The starting design was a 66-residue minibinder with two helices, directed against a bacterial DUF1460 domain-containing protein. Its N-terminal loop lay along the target's surface loops, the first helix continued the interface, and the end of the second helix and the C-terminal tail covered a neighbouring patch. All structures and binding effects described here were computed, not measured in a laboratory.

Target sequence: MTLDPQTLHTLQACLALRAATPPGAAKGELRALLAQQFLGLPYAANQLVGSATVPERLIIDFRGLDCFTLLDYVAALGVSDSVAAFIQNLIETRYADGEISFPQRKHFFSDWACRSKVVARDITALIGSLAVTVEKSLNQKADGGVYLAGLPVVARTITHIPGTDVDAGCISRLRSGDYIGIYTPLAGLDVTHVGILVHTAAGPVLRHASSHPSRHKVVDSPFIEYVRATSGIVVLRPE

Starting binder sequence: QLPEFDFYHSRFSKDVLEEAFKQFEKKLDDLIRKSDDDDDDDDDFEEKLEKLLEEFFKMLYAIIYP

Backbone model:
């Protein structure tokens, strides 16, 4: 595997930051620091290669990030002390059972909390007492078709906090580095967007790769304002 | 095949936005059908319609402008 110079530079900067972090530092704080190295990098869709008919390939490219690949990279960097360790940890983060294939790619944010290797714990119900649980048939459209051809429909319970219920209590229980999914009521999907919660001196932000035309890069968005305009949040905490 | 939508979730097919409209149309049709079957007043229908529209546009905004 050959990494472009720009990707390798950022990767090595992240590994150096991790090496300088004291043992026992909070896992979320490390992830927030690593995610900071991605601020301003461009948004790019369709970076991953693979489908029902195209063989899966492992893609590592920091020159263009979608919302989920940003989280893949940060999560893998958080447990890696070398480039080789990062590549292996990324495989285990992005793919169930470390198998590089389209069926084993963790296509849904909730896969992170229940498909091996599990990389985060769903703590949504601990963040907000008004959390709501919804039964989903992931991958299945309302008319019975599927979003991802060749892949199964998966029954899954999704817990979210409605956007209007995200209050100061919820904010006080969130920690820097918590992974945030933006819940959708659409049948067959758990979330439509993901990012990382970071507490800053100016307040909480969602650090995310935004496809919004006026941003189109990794940015910080004011968290409370952002999530209150949505259907709600799912919170996965790094383990 | 590669995912085709560029502006929100590149890991899924381009038809997430189209699916959102289809699911909205189905909910609207269901609301209208229930209104036709009931002899209740129009205030209940109007309130339910307003809630459906609010939910739809909130969801749609989150898909289009993440």
């Amino acid at each position: 595997m050959t990494l472009d110079p720009q990707t390798l530079h950022t990767l090595q900067a992240c590994l150096a930051l991790r090496a300088a972090t004291p043992p026992g530092a909070a896992k979320g704080e490390l992830r927030a620091l690593l995610a900071q190295q991605f601020l301003g990098l461009p948004y790019a869709a369709n970076q991953l290669v693979g489908s029902a008919t195209v063989p899966e390939r492992l893609i590592i490219d920091f020159r263009g990030l979608d919302c989920f690949t940003l989280l893949d990279y940060v999560a893998a960097l958080g447990v890696s002390d070398s480039v080789a360790a990062f590549i292996q940890n990324l495989i285990e983060t992005r793919y169930a059972d470390g198998e590089i294939s389209f069926p084993q790619r963790k296509h849904f944010f909730s896969d992170w909390a229940c498909r091996s290797k599990v990389v985060a714990r769903d703590i949504t119900a601990l963040i907000g007492s008004l959390a709501v649980t919804v039964e989903k048939s992931l991958n299945q459209k309302a008319d019975g078709g599927v979003y991802l051809a060749g892949l199964p429909v998966v029954a899954r319970t999704i817990t979210h906090i409605p956007g209007t219920d995200v209050d100061a209590g919820c904010i006080s229980r969130l920690r820097s580095g918590d992974y945030i999914g933006i819940y959708t009521p659409l049948a067959g999907l758990d979330v439509t967007h993901v990012g990382i919660l970071v507490h800053t001196a100016a307040g909480p932000v969602l650090r995310h790769a935004s496809s919004h035309p006026s941003r189109h890069k990794v940015v910080d968005s004011p968290f409370i304002e952002y999530v209150r305009a949505t259907s709600g949040i799912v919170v996965l905490r790094p383990e | 095949q590669l995912p085709e939508f560029d502006f929100y979730h590149s890991r899924f097919s381009k038809d997430v936005l189209e699916e959102a409209f289809k699911q909205f149309e189905k909910k609207l049709d269901d609301l209208i059908r229930k209104s036709d079957d009931d002899d209740d007043d129009d205030d209940d229908f109007e309130e339910k319609l307003e809630k459906l529209l609010e939910e739809f546009f909130k969801m749609l905004y989150a898909i289009i402008y993440p």

Substitutions always refer to the binder, and each step was compared with the parent, the best design up to that point.

## Step 1: Loop, first helix and tail

R11M+D15N+V16G+Y65P replaced two residues that formed salt bridges, R11 with target D72 and D15 with target K141. V16 had packed against target L189, and Y65 against target H212. The combination was predicted to be severely damaging and was discarded. No reliable binding pose emerged, so the loss of charge pairing and the loss of packing could not be separated.

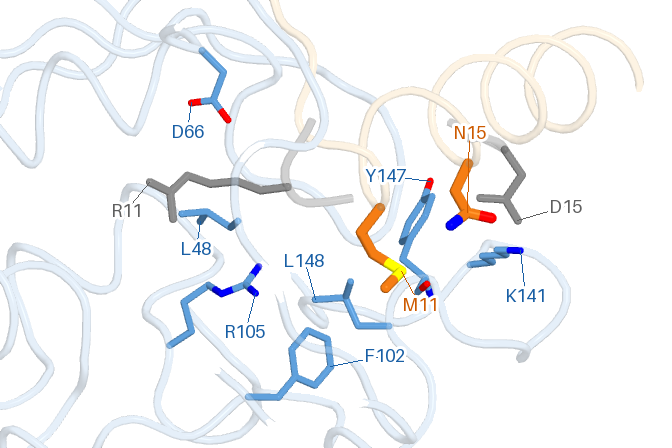
R11M and D15N on the parent's pose near target D66, R105 and K141, with old side chains gray, new ones orange and target residues blue. In every panel, a dashed line is a polar contact in that particular model; only those that persist from model to model count as bonds in the text.

## Step 2: Around the start of the first helix

In F12I+S13T+E19I+M59F, F12 had rested on target F108, L148 and L189, while S13 grazed target Y147. E19 had hydrogen-bonded to the backbone of target A142, and M59 lay on target P185 and L186. Predicted affinity decreased sharply, and the parent stayed. The variant could not be placed with confidence, leaving the cause unresolved.

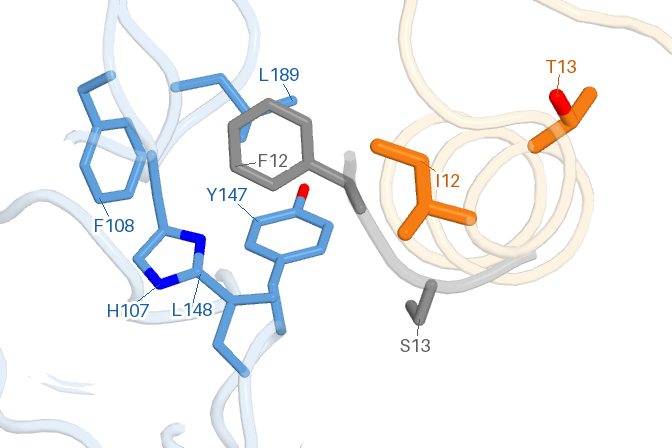
F12I and S13T on the parent's pose near target F108, Y147 and L189.

## Step 3: Positions 8 and 16

Y8K+V16N changed a tyrosine that only brushed target C67 and the valine on target L189. The pair came out far behind in the prediction, without a dependable pose, and was dropped. Asparagine may have been a poor partner for leucine, though the new lysine could also have contributed.

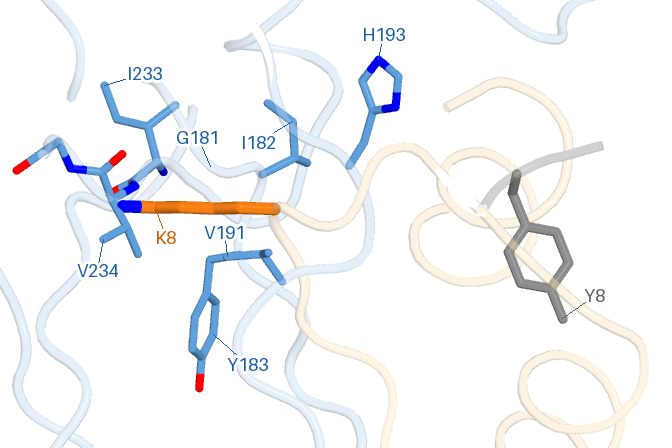
Y8K on the parent's pose near target I182, V191 and H193.

## Step 4: Positions 7 and 11

F7Y+R11N altered F7, whose backbone hydrogen-bonded to target S211, and R11, which paired with target D72 but sat close to the positive target residues R94 and R105. Predicted affinity increased, and this variant became the parent.

Y7 packed against target L189 and T192 and hydrogen-bonded to the backbone of target V191. N11 touched target F102 and hydrogen-bonded to R105, while binder Y8 settled against target F68. Relief of charge repulsion and better anchoring of the loop were both plausible explanations.

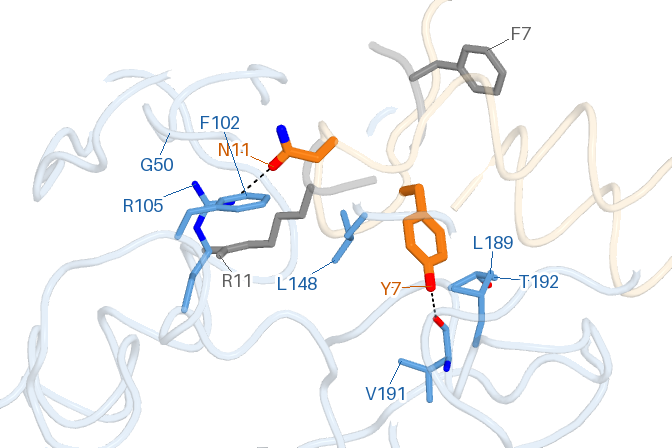
R11N and F7Y near target F102, R105, L189 and V191, with the old binder laid onto the new pose.

## Step 5: Hydrophobic replacements

E4W+Y7L+F12W+Q23L involved E4, which had no stable contact, the newly placed Y7, and F12 in its hydrophobic patch. Q23 had hydrogen-bonded to the backbone of target A187. The set was predicted to be tolerated, with no gain, so the parent was kept.

Neither W4 nor L7 engaged the target steadily, but W12 retained target Y147, L148 and L189, and L23 packed on target P185 and L186. A new salt bridge between binder K22 and target D143 may have helped offset the lost hydrogen bonds.

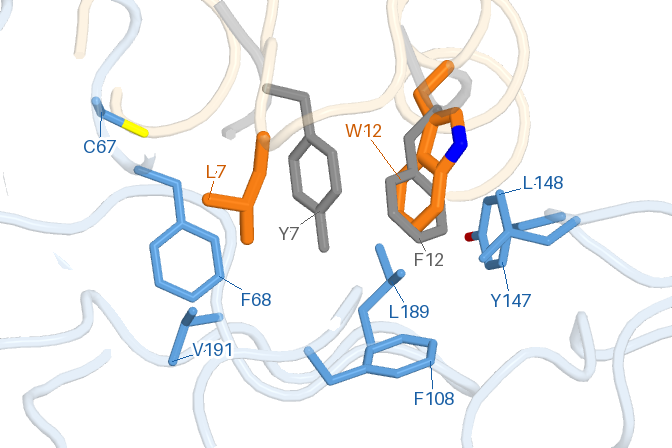
F12W and Y7L near target F108, Y147, L148 and L189.

## Step 6: Positions 8 and 59

Y8R+M59I replaced a tyrosine now packed against target C67, F68, V191 and T192, and the methionine on target P185 and L186. The pair was predicted to be harmless but offered no improvement and was not adopted. I59 preserved the methionine's contacts, whereas R8 only skimmed target F68. The contacts did not explain why losing so much packing cost so little.

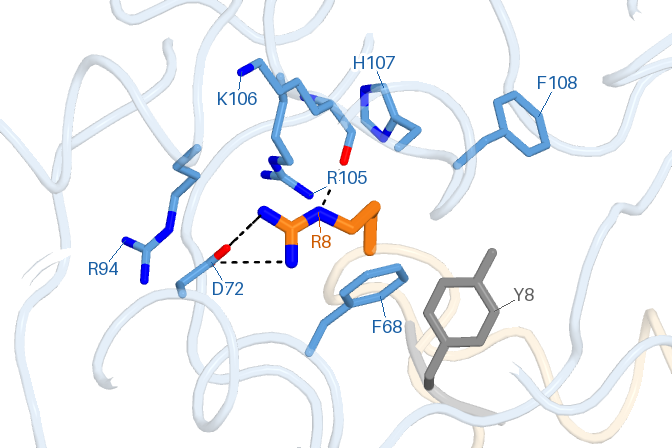
Y8R near target F68, D72 and R105, with the old binder laid onto the new pose.

## Step 7: Positions 22 and 66

K22R+P66E changed a lysine at the fringe of target D143 and the terminal proline, which packed on target H193 and bonded through its backbone to target S210. The variant was predicted to be very harmful and was rejected. No credible pose remained. Since K22R was conservative, exchanging the rigid proline for a flexible, charged residue seemed the likelier cause.

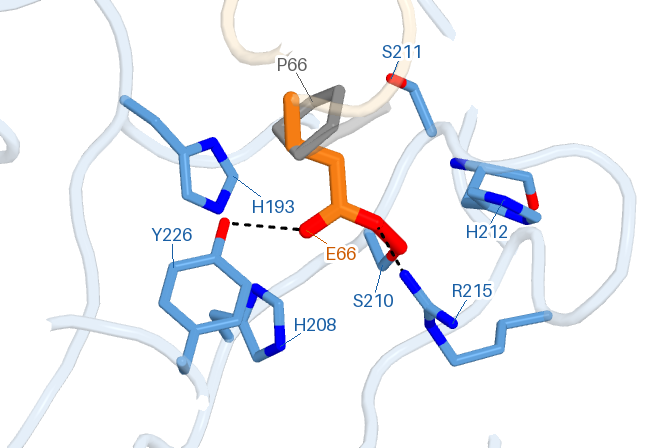
P66E near target H193, S210 and R215.

## Step 8: Both ends of the binder

D6V+F12L+A62W+P66H affected D6 on target Y43, F12 beside target L148, A62 just reaching target I182 and T192, and P66 on target H193. Predicted affinity decreased steeply, and the parent was retained. The pose was uncertain, but tryptophan may have crowded the interface, and the terminal proline had again been removed.

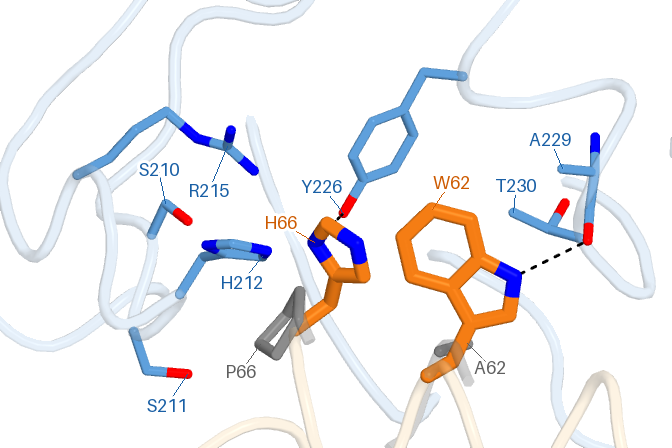
P66H and A62W near target S210, H212, Y226 and T230.

## Step 9: Four polar side chains

Y8T+N11L+D15V+E19F replaced Y8 on target F68, N11 bonded to target R105, and D15 and E19, both against target K141 and Y147. This variant came out well behind in the prediction, had no trustworthy pose and was set aside. Removing both acidic residues from beside a lysine may have been costly.

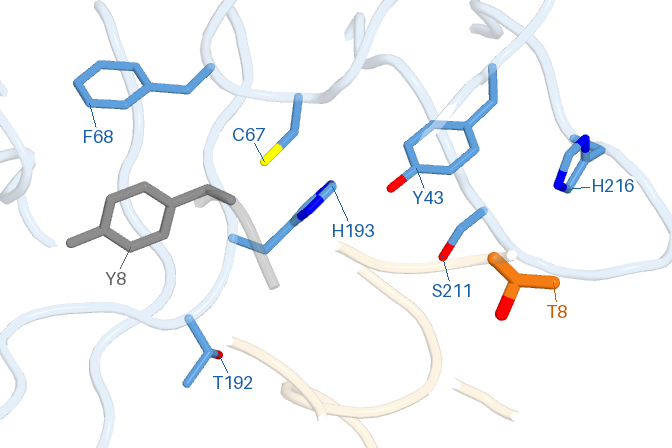
Y8T on the parent's pose near target C67, F68 and T192.

## Step 10: Positions 23 and 59

Q23E+M59T changed two residues that both touched target L186, with Q23 also bonded to the backbone of target A187. The pair was predicted to be advantageous and was carried forward.

E23 kept that hydrogen bond, and the smaller T59 still met L186 but no longer P185. Binder E19 lost its bond to target A142 and lay near the like-charged target D143. These contacts offered no clear reason for the gain, and neither substitution could be credited alone.

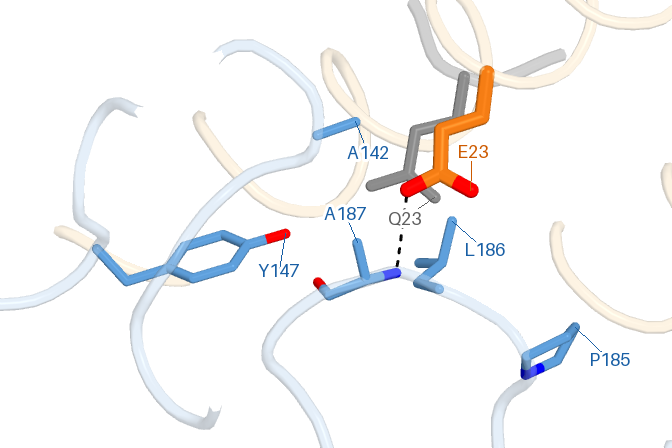
Q23E near target A142, L186 and A187.

## Step 11: Positions 5 and 9

F5L+H9G replaced F5, which had no lasting contact, and H9, which leaned on target R105. Predicted affinity was essentially unchanged, and the parent stood. L5 remained unengaged, while the backbone of G9 hydrogen-bonded to target D66 and R105. Glycine apparently traded side-chain packing for a closer backbone approach.

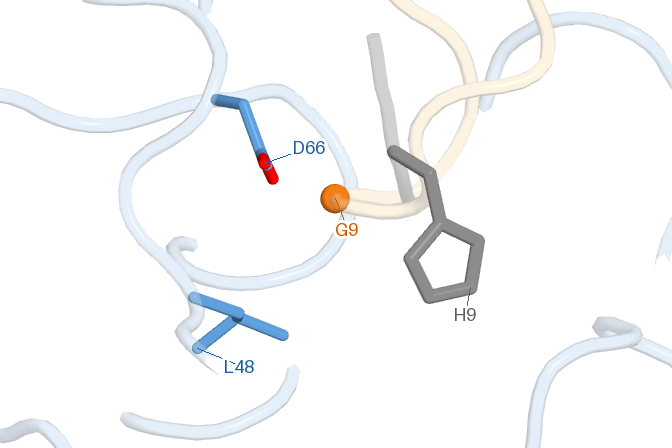
H9G near target L48 and D66, with the old binder laid onto the new pose.

## Step 12: Positions 2 and 7

L2R+Y7L altered the unengaged L2 and Y7, which in this parent only lightly touched target D66, C67 and T192. The pair was predicted to be harmful and was not kept. R2 found no steady partner, and L7 packed on target L189. The contacts left the decline unexplained, particularly as Y7L had been part of a tolerated set in step 5.

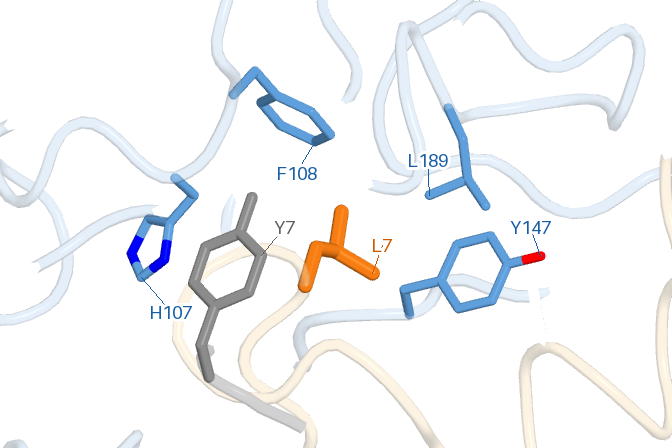
Y7L near target F108, Y147 and L189, with the old binder laid onto the new pose.

## Step 13: Positions 4 and 5

E4D+F5I shortened a glutamate that rested on target Y43 and replaced the unengaged F5. The variant came out level in the prediction, leaving the parent in place. Neither new side chain held a contact, suggesting that this stretch contributed little.

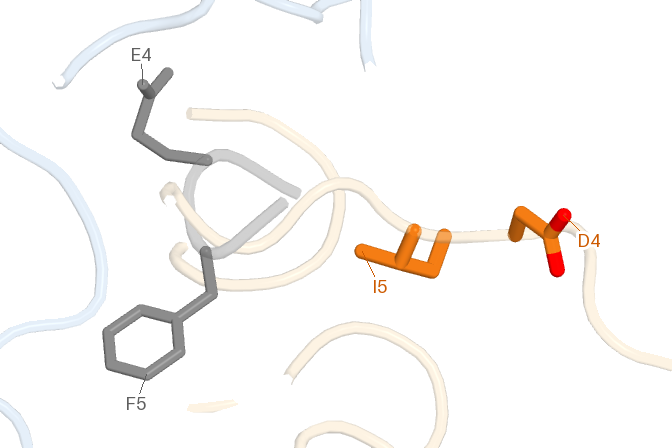
E4D and F5I, with the old binder laid onto the new pose and no target residue close enough to be drawn.

## Step 14: Both helices and the tail

D15Y+K58F+T59Y+Y65R replaced D15, paired with target K141, and K58, packed on target A229 and T230. T59 had touched target L186, and Y65 target H212 and P213. The set was predicted to be highly damaging and was discarded. It yielded no convincing pose, possibly because the salt bridge was lost and adjacent aromatic rings crowded the second helix's contact.

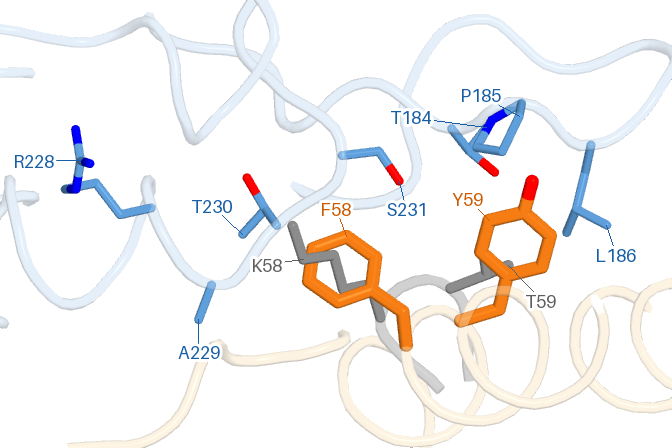
K58F and T59Y near target P185, L186, A229 and T230.

## Step 15: Positions 8 and 12

Y8K+F12Y changed Y8, which packed on target F68 and bonded to the backbone of target H107, and F12, which lay on target Y147, L148 and L189. Predicted affinity decreased, so the parent remained. The binder shifted, with the backbone of K8 bonding to target N46 and Y12 retaining only L148. Reduced packing in a displaced loop may have been responsible.

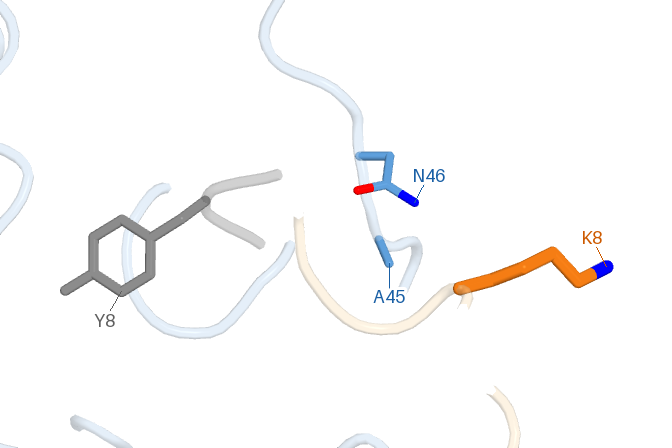
Y8K near target A45 and N46, with the old binder laid onto the new pose.

## Step 16: The loop and both helices

In E4A+V16T+E55T+T59L, the old residues had touched target Y43, L189, P185 and L186, respectively. The variant came out far behind in the prediction and was rejected. A4 and T55 lost their contacts, while T16 and L59 kept theirs. These modest changes did not account for so large a drop, although every variant lacking V16 had fared badly.

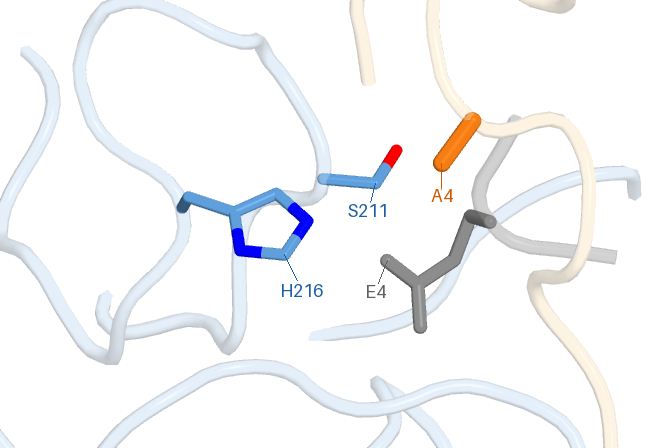
E4A near target S211 and H216, with the old binder laid onto the new pose.

## Step 17: The loop and position 62

D6S+H9G+F12I+A62V replaced D6, in slight contact with target A45 and N46, H9 on target R105, F12 on target Y147, L148 and L189, and A62 at the edge of target I182. The combination was predicted to be helpful and became the parent.

S6 hydrogen-bonded to target Y43 and N46, the backbone of G9 to target D66, and binder S10 to target R105. I12 kept only target Y147, while V62 packed against target I182 and T230. Smaller loop residues probably allowed closer hydrogen bonding, and valine may have filled spare room. H9G had brought no gain in step 11, and F12I had been in a damaging set in step 2, so the credit belonged to the combination.

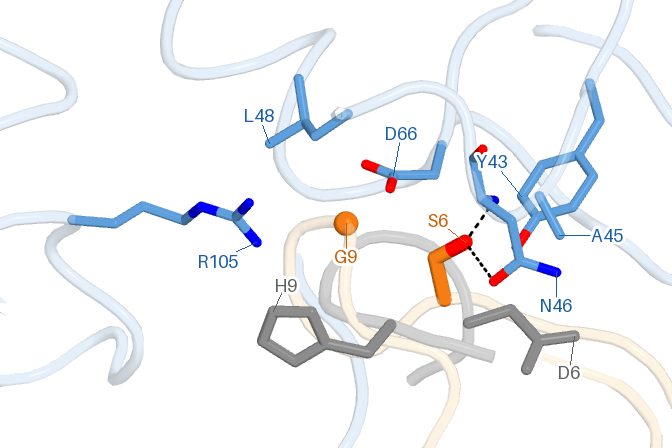
H9G and D6S near target Y43, N46, D66 and R105, with the old binder laid onto the new pose.

## What the predictions favored

The best design overall carried D6S+F7Y+H9G+R11N+F12I+Q23E+M59T+A62V. It came out far ahead of the start in the prediction, with a confidently modelled interface.

Final binder sequence: QLPEFSYYGSNISKDVLEEAFKEFEKKLDDLIRKSDDDDDDDDDFEEKLEKLLEEFFKTLYVIIYP

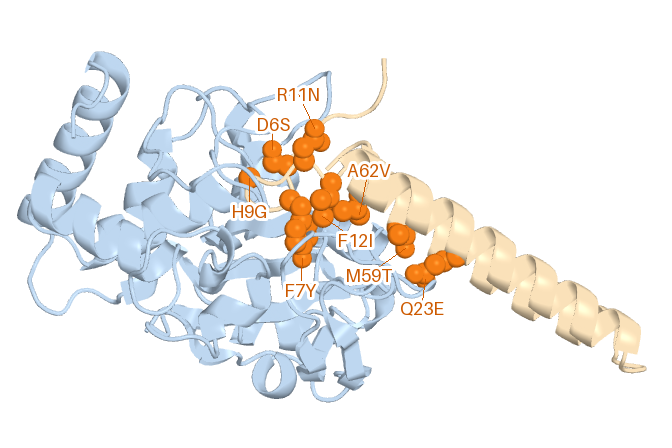
The final complex, with the target pale blue, the binder pale orange and side chains that differ from the start as orange spheres.

In the binder's loop, the predictions favored small residues at positions 6 and 9 for hydrogen bonding near target N46 and D66, and neutral, polar asparagine at 11. Tyrosines at 7 and 8 packed against target L189 and F68, although neither was indispensable. Position 12 suited a hydrophobic side chain against target Y147, not necessarily an aromatic one.

On the first helix, they favored acidic D15 and E19 beside target K141, nonpolar V16 on target L189, and a hydrogen-bonding side chain at 23 for the backbone of target A187. Near the C-terminus, they favored compact threonine at 59 and valine at 62, with Y65 and P66 against target H212 and H193.

The changes to avoid were aromatic residues at 59 or 62, lysine at 8, and replacement of D15, V16, E19, Y65 or P66. Each appeared only in variants with lower predicted affinity, but always alongside other substitutions, so its individual cost remained an inference.